A lone phenylalanine is the only aromatic residue at this site on a SnoaL-like domain-containing protein. The rest of the mostly helical surface is largely alanine, arginine and glutamate. The binder is a 77-residue miniprotein that meets it with its first and third helices. All structures and binding outcomes here come from computation, and none has been measured.

Target sequence: MRWFESSRPSSVTGAPFGDRLPRVLDAFARGDLEEAAGCFSAEAEYREAGAEAVRGREGIAAHFARYAAAGPAWRFEVDEVVRDGDRACVVYRFLVAGGAGEPWRERAGCATVHLDRDGLIAAWREYRG

Starting binder: DLLEAAAYIYGEYLRRAGSEELRRILKKAFERFMKKVEELLGREKSPEQREKLSRALRRAVFEFVRELRREAEEAAQ

The predicted pose of the binder on its target:
Amino acid sequence: MRWFESSRPSSVTGAPFGDRLPRVLDAFARGDLEEAAGCFSAEAEYREAGAEAVRGREGIAAHFARYAAAGPAWRFEVDEVVRDGDRACVVYRFLVAGGAGEPWRERAGCATVHLDRDGLIAAWREYRG
Amino acid sequence: DLLEAAAYIYGEYLRRAGSEELRRILKKAFERFMKKVEELLGREKSPEQREKLSRALRRAVFEFVRELRREAEEAAQ
Repeated sequence: MRWFESSRPSSVTGAPFGDRLPRVLDAFARGDLEEAAGCFSAEAEYREAGAEAVRGREGIAAHFARYAAAGPAWRFEVDEVVRDGDRACVVYRFLVAGGAGEPWRERAGCATVHLDRDGLIAAWREYRG
Repeated sequence: DLLEAAAYIYGEYLRRAGSEELRRILKKAFERFMKKVEELLGREKSPEQREKLSRALRRAVFEFVRELRREAEEAAQ
């Protein structure tokens, strides 16, 4: 199966406009938390494993700003995406730089994702691997 | 809420600053940020402008956080 046949650029009105799932994954991979926050809907829910939900794009942006300021270097790597329409499961590894001379620490995880009708992320919930 | 996060982050950088020179640099960055916020909040806010304002405030906060981080990293070299 050829790759380019599964992604057809088109002006067809039925295509998901502004689909944010690939965009948010790319933003996380680049560490661009401002762009990532913009991918969430105004009423979105964001939940890290074992944490209280963060609600709304503004709350998510505030959470991401604090995270960007406080943390050591980190990487977000997507291993697999299983998608069915407006829902997806993203299998990822989250890597955190250790202290000097220490190896990177890796946490495997999965996020369930729900997109709204506008292609924005309405829910993102992480589960620890 | 976002402005509260920015103020909290600024406070943490200020507490961790190891020199008065860095503290002065961070304080100037905060003053510029607050001036930008005041300018944004002073604009007329039609429904369309409220979404633009929300985006502009997010941009300003993340730029401020990046500036704080850059200055602290440069001072550590």

Each design is built from, and compared with, the best one so far, called the parent sequence. Mutations are always in the binder.

## Design 1: Y8W

Binder Tyr8, in helix 1, lies against target Arg66. What does Y8W do?

Result: Predicted binding is about the same, and the parent sequence stays. Tryptophan meets the same arginine, suggesting that either ring can cover its long side chain.

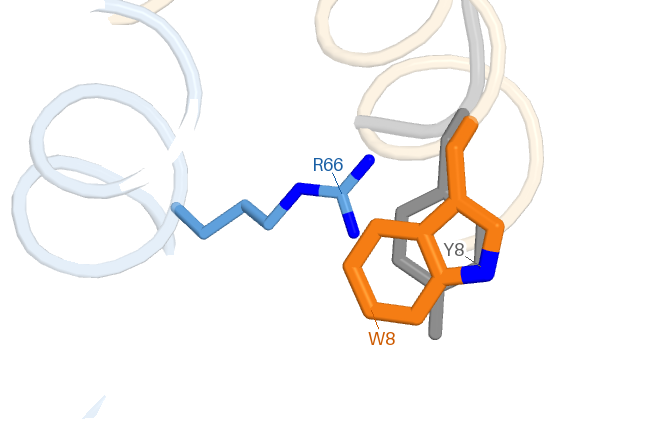
Y8W beside target Arg66, with the old side chain gray, the new one orange and the target's residues blue. Only one of the repeated predictions is pictured each time, with dashes for its possible hydrogen bonds; the text counts only contacts that most of the models share.

## Design 2: L2V, V65L

Binder Leu2 rests on target Ala61 and Ala62, while Val65, in helix 3, rests on target Ala69. How do L2V and V65L fare together?

Result: This design is expected to be a weaker binder and is dropped. It cannot be placed reliably on the target. Valine may be too short at position 2, or leucine too bulky at 65.

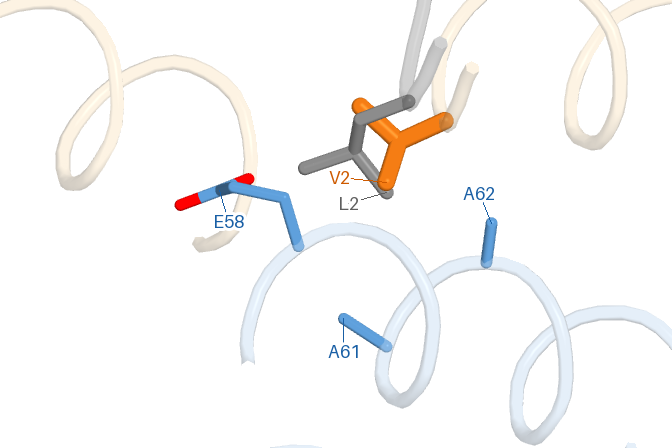
L2V with target Glu58, Ala61 and Ala62.

## Design 3: R58I

Binder Arg58, in helix 3, forms a salt bridge with target Glu58 and touches Ala61, but also lies against the like-charged Arg57. What follows from R58I?

Result: The mutation is predicted to boost binding greatly and enters the parent sequence. Isoleucine nestles against target Arg57, Glu58 and Ala61. Removing the repulsion and covering the alanine and the carbon stems of its charged neighbours probably outweighs the lost salt bridge.

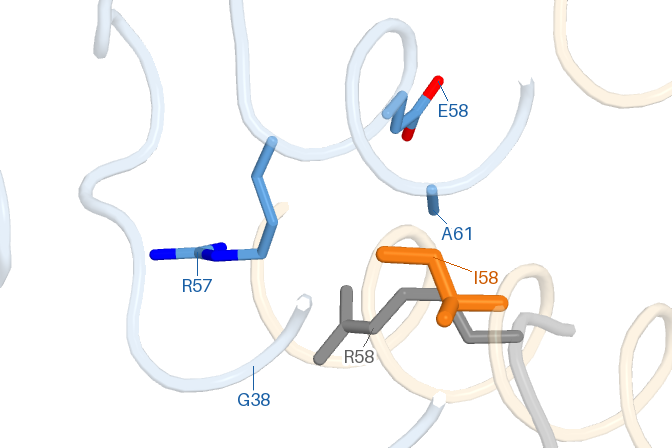
R58I among target Gly38, Arg57, Glu58 and Ala61.

## Design 4: R55N, V61R

Binder Arg55 hydrogen-bonds to the backbone of target Gly38 and sits near Arg57, while Val61 grazes target Ala65. What happens with R55N and V61R?

Result: The pair is predicted to be severely damaging and is discarded. No trustworthy complex emerges. Asparagine may not reach the backbone, or the new arginine may sit poorly beside the alanine-rich surface.

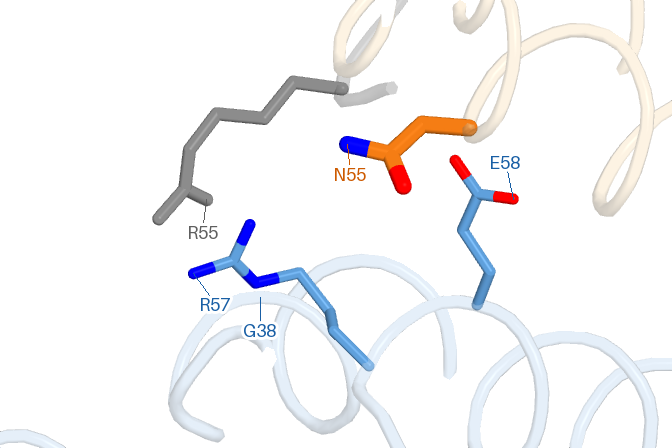
R55N, overlaid on the earlier pose, with target Gly38, Arg57 and Glu58.

## Design 5: D1S, Y8W

Binder Asp1, at the chain's tip, brushes target Ala62, and Tyr8 leans on target Arg66. How does D1S combine with Y8W?

Result: A stronger binder is expected, and both mutations are kept. Each keeps its old partner. Binder Leu2 gains target Glu58 and Ala5 gains Arg66, while Tyr13 leaves target Ala69 and both Phe62 and Val65 leave Ala68. Since Y8W alone was neutral, serine or the pairing probably accounts for the gain, perhaps by reseating helix 1.

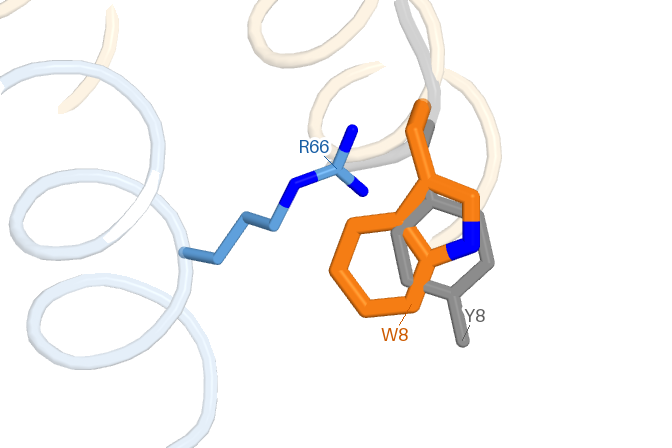
Y8W next to target Arg66.

## Design 6: V61L

Binder Val61 only skims target Ala65. Does V61L change anything?

Result: It is predicted to be tolerated, without benefit, and is not adopted. Leucine settles onto target Ala65, binder Tyr13 and Val65 regain their lost contacts, and Arg69 hydrogen-bonds to the backbone of target Ala68. Extra contacts need not improve a prediction.

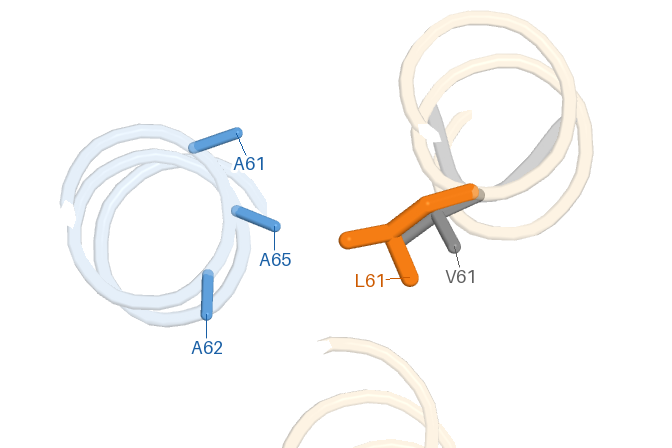
V61L with target Ala61, Ala62 and Ala65.

## Design 7: F30Y, R69K

Binder Phe30, in helix 2, has no lasting target contact, and Arg69, in helix 3, just reaches target Ala68. What comes of F30Y and R69K?

Result: Together they are predicted to be advantageous and are carried forward. Lys69 hydrogen-bonds to the backbone of target Ala68, binder Tyr13 returns to target Ala69, and Tyr30 stays off the interface. Similar contacts brought no gain in design 6, so the cause is uncertain.

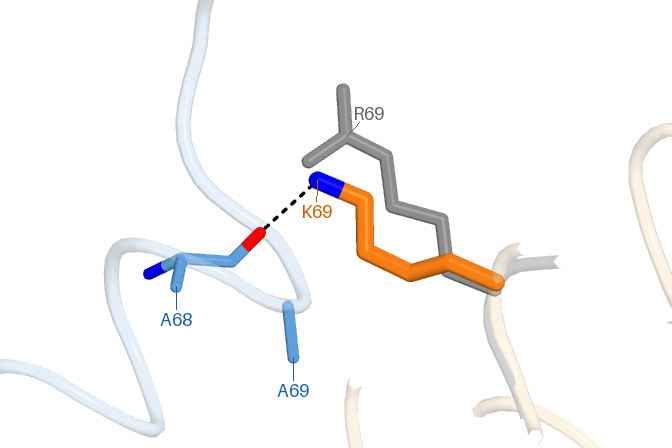
R69K near target Ala68 and Ala69.

## Design 8: E51Q, R55F, F62Q

In helix 3, binder Glu51 pairs with target Arg57, and Arg55 bonds to the Gly38 backbone near target Arg20 and Arg57. Binder Phe62 sits among target Leu33, Glu34, Ala61, Phe64 and Ala65. What do E51Q, R55F and F62Q do?

Result: They are predicted to diminish binding sharply and are rejected. The binder has no dependable position. Losing the ring from that largely nonpolar patch is a plausible cause, though the salt bridge and backbone bond are given up too.

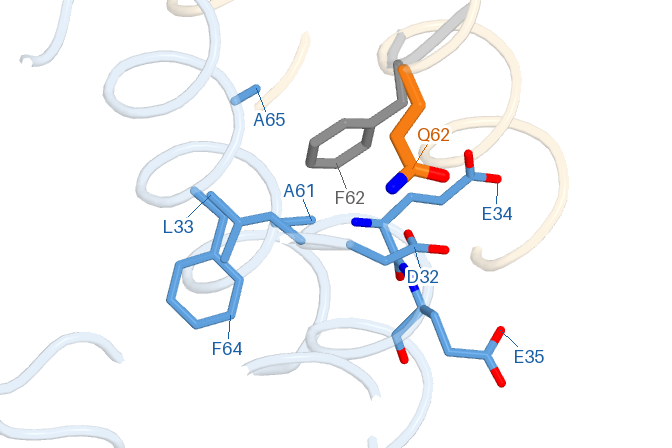
F62Q, overlaid on the earlier pose, with target residues including Leu33, Glu34, Ala61, Phe64 and Ala65.

## Design 9: K27R, E44R, K52E

Binder Lys27 in helix 2, Glu44 in a loop and Lys52 in helix 3 make no persistent target contact. What is the effect of K27R, E44R and K52E?

Result: The trio is predicted to boost binding and joins the parent sequence. The new residues also stay clear of the target, so contacts offer no explanation. The rearranged charges might steady the binder's own fold.

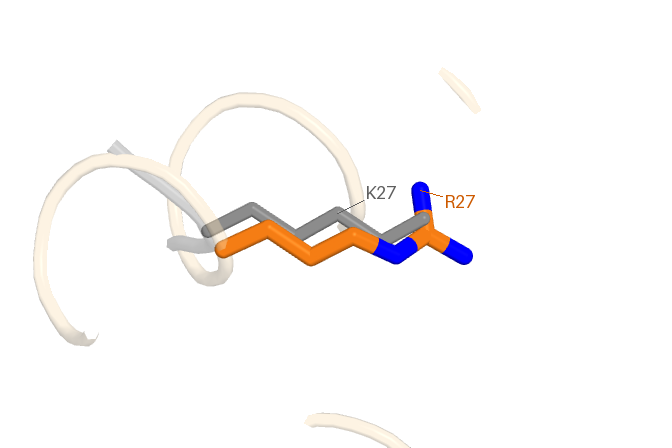
K27R, with no target residue near enough to draw.

## Design 10: S1A, I9E

Binder Ser1 brushes target Ala62, and Ile9, in helix 1, spans target Ala65, Arg66 and Ala69. How do S1A and I9E fare?

Result: A much weaker binder is expected, so neither is kept. Ala1 grazes target Gly59 and Ala62, while Glu9 loses Ala65 and forms no salt bridge with Arg66. Binder Trp8, Tyr13 and Lys69 lose contacts around target Ala68 to Ala70, although Arg59 and Phe62 make new ones. A charge against alanines is the likelier culprit, but S1A may contribute.

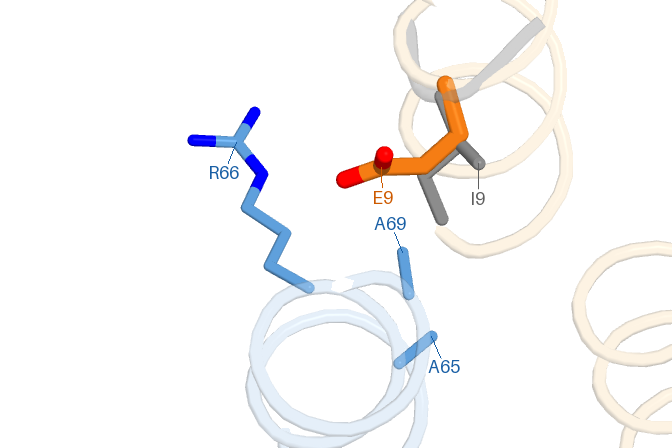
I9E with target Ala65, Arg66 and Ala69.

## Design 11: R59M, V65I

Binder Arg59 now only skims target Glu34, and Val65 rests on target Ala69. What do R59M and V65I bring?

Result: The pair is predicted to diminish binding and is set aside. Methionine still skims target Glu34, but isoleucine meets Ala65 instead of Ala69, and binder Leu2, Ala5 and Tyr13 lose contacts. As in design 2, extra bulk at position 65 may disturb the fit, though neither design isolates it.

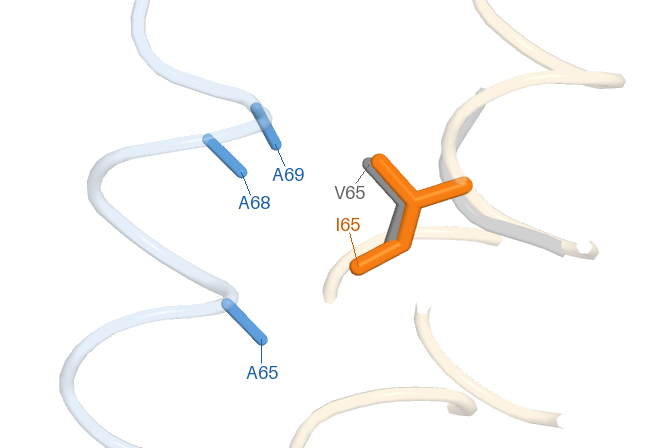
V65I with target Ala65, Ala68 and Ala69.

## Design 12: E4D, I58Q, R59H

Binder Glu4 lightly touches target Arg66, Ile58 covers target Arg57, Glu58 and Ala61, and Arg59 skims Glu34. What happens with E4D, I58Q and R59H?

Result: The combination is predicted to be highly damaging and is dropped. Asp4 stays peripheral and His59 hydrogen-bonds to target Glu34. However, Gln58 loses target Glu58, binder Arg55 loses its backbone bond, and Tyr13 leaves target Ala69. Together with design 3, this suggests that position 58 prefers a nonpolar side chain.

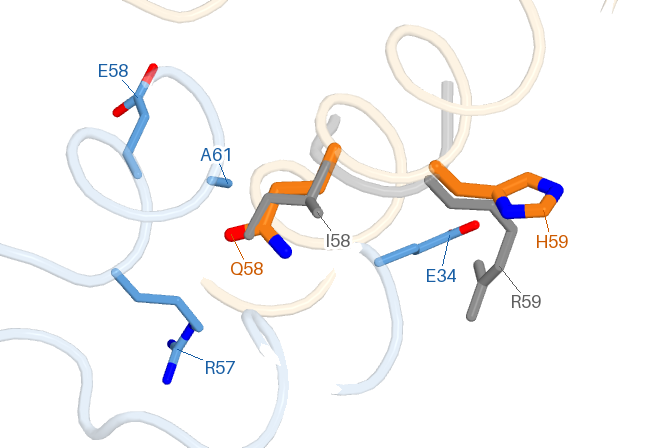
I58Q and R59H with target Glu34, Arg57, Glu58 and Ala61.

## Design 13: I9E, E51D, I58H

Binder Ile9 spans target Ala65, Arg66 and Ala69, Glu51 pairs with Arg57, and Ile58 covers Arg57, Glu58 and Ala61. What follows from I9E, E51D and I58H?

Result: This is expected to be a far weaker binder, and the parent sequence stands. The model finds no convincing arrangement. Polar groups replacing both isoleucines probably spoil the packing, and the shorter aspartate may miss its partner.

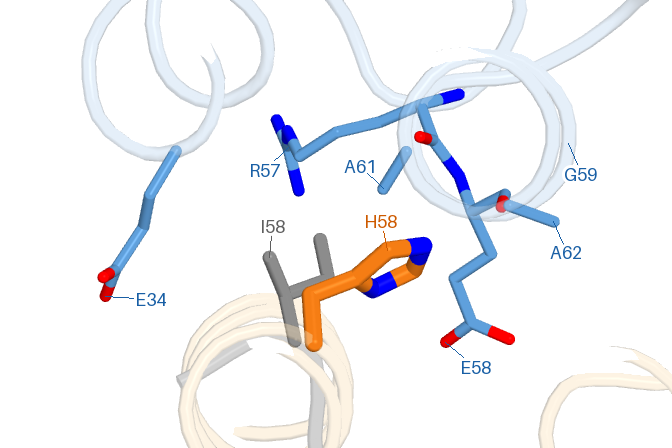
I58H, overlaid on the earlier pose, with target residues including Arg57, Glu58 and Ala61.

## Design 14: Y30F, V37A, R59K

Binder Tyr30 and Val37, in helix 2, lack steady target contacts, while Arg59 skims target Glu34. Do Y30F, V37A and R59K matter?

Result: They are predicted to be tolerated, with little change, and are not adopted. Phe30 and Ala37 stay off the interface, lysine still skims target Glu34, and binder Arg55 is no longer near target Arg20. The tyrosine from design 7 appears dispensable.

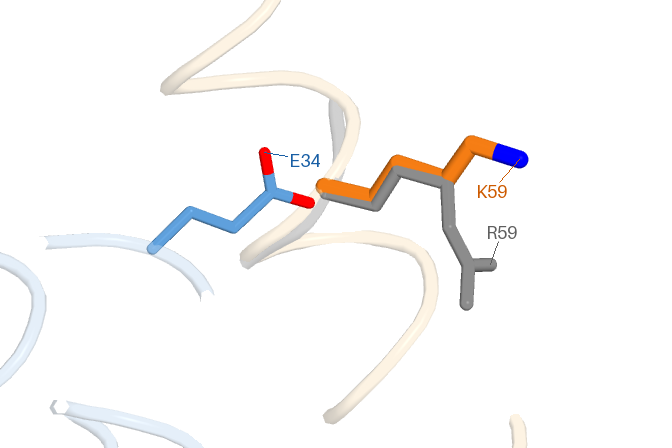
R59K beside target Glu34.

## Design 15: R59Y, V61R

Binder Arg59 and Val61 make glancing contact with target Glu34 and Ala65, respectively. How do R59Y and V61R fare?

Result: Binding is predicted to diminish steeply, and both are discarded. The placement on the target is unreliable. V61R also features in design 4, hinting that a position which accepts leucine resists a long, charged residue, though it is never tested alone.

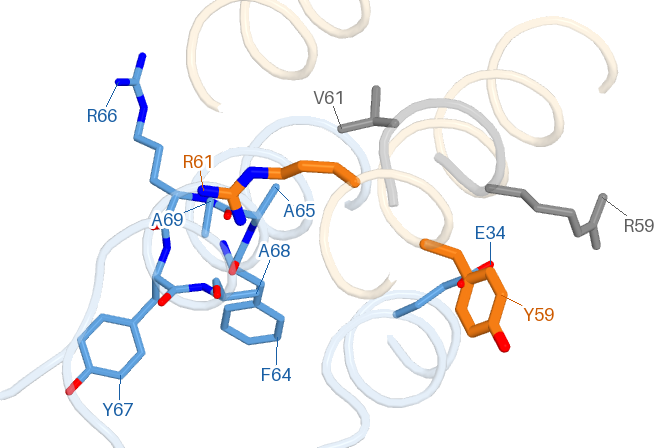
R59Y and V61R, overlaid on the earlier pose, with target Glu34 and Phe64 through Ala69.

## Design 16: V65A

Binder Val65 rests on target Ala69. What does V65A do?

Result: The mutation is predicted to be tolerated but no better, so valine stays. Alanine only grazes target Ala69, and binder Lys69 loses its backbone hydrogen bond. Neither interaction seems essential.

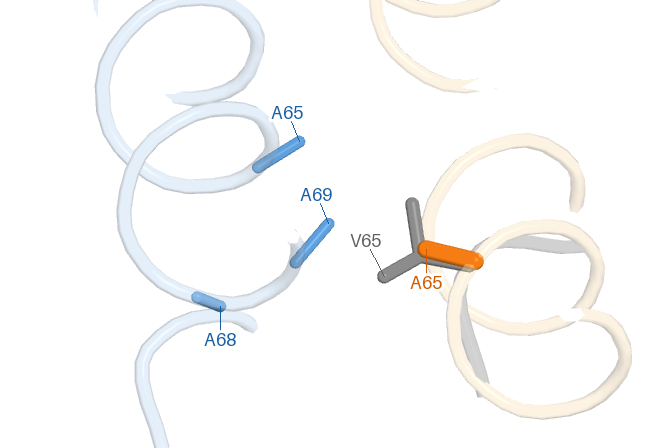
V65A with target Ala65, Ala68 and Ala69.

## Design 17: S1F

Binder Ser1 brushes target Ala62. What is the effect of S1F?

Result: This single mutation is predicted to be very damaging and is rejected. Phenylalanine also just brushes target Ala62, and binder Tyr13 leaves target Ala69, which hardly explains so large a drop. Serine can cap the start of a helix, and losing that may matter.

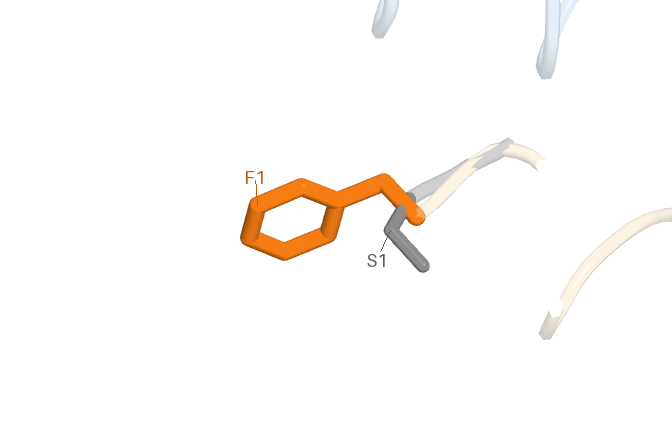
S1F, with no target residue close enough to show.

## Design 18: I9Y, R55Y, F62A

Binder Ile9 spans target Ala65, Arg66 and Ala69, Arg55 bonds to the Gly38 backbone, and Phe62 fills the patch around target Leu33 and Phe64. What comes of I9Y, R55Y and F62A?

Result: A far weaker binder is expected, and none is kept. No credible complex is predicted. Alanine would leave the patch uncovered, while the tyrosines may crowd the interface or forfeit the backbone bond.

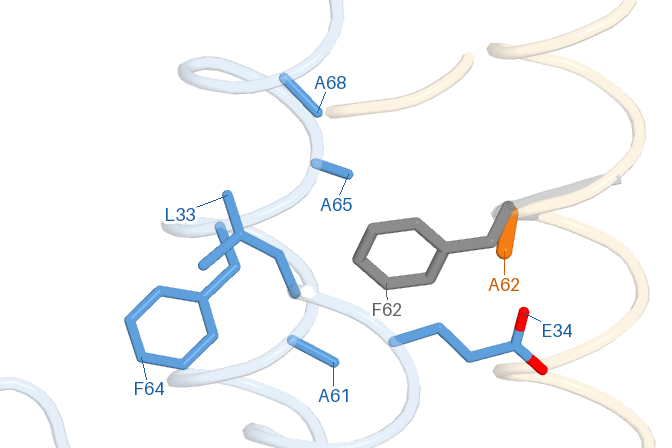
F62A, overlaid on the earlier pose, with target Leu33, Glu34, Ala61, Phe64, Ala65 and Ala68.

## What the target wants

Design 9 is the best overall, carrying D1S, Y8W, K27R, F30Y, E44R, K52E, R58I and R69K. Its interface is modelled with confidence, and it is expected to be a far stronger binder than the starting design.

Final binder: SLLEAAAWIYGEYLRRAGSEELRRILRKAYERFMKKVEELLGRRKSPEQREELSRALIRAVFEFVRELKREAEEAAQ

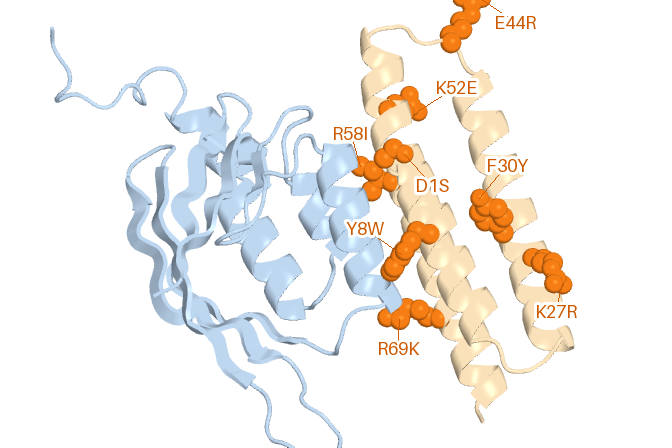
The final complex, with the target pale blue, the binder pale orange and side chains that differ from the start as orange spheres.

The predictions favor nonpolar side chains along the target's alanine-rich helix. The clearest case is isoleucine at binder position 58, against target Arg57, Glu58 and Ala61. Binder Phe62 covers the patch around target Leu33 and Phe64, and Ile9 covers Ala65 and Ala69, though both are only ever replaced alongside other mutations. Binder Leu2, Ala5, Tyr13 and an aromatic ring at position 8 extend the surface.

Around this core, the favored design has salt bridges from binder Glu51 to target Arg57 and from binder Arg66 to target Glu34. Binder Ser54 hydrogen-bonds to target Glu58, while Tyr13, Arg55 and Lys69 bond to the target's backbone.

On the binder, the predictions favor serine at position 1, valine or leucine at 61, and valine or alanine at 65. They argue against phenylalanine at 1 and polar or charged residues at 58. Less directly, they also argue against glutamate at 9, arginine at 61, extra bulk at 65, and giving up Arg55 or Phe62.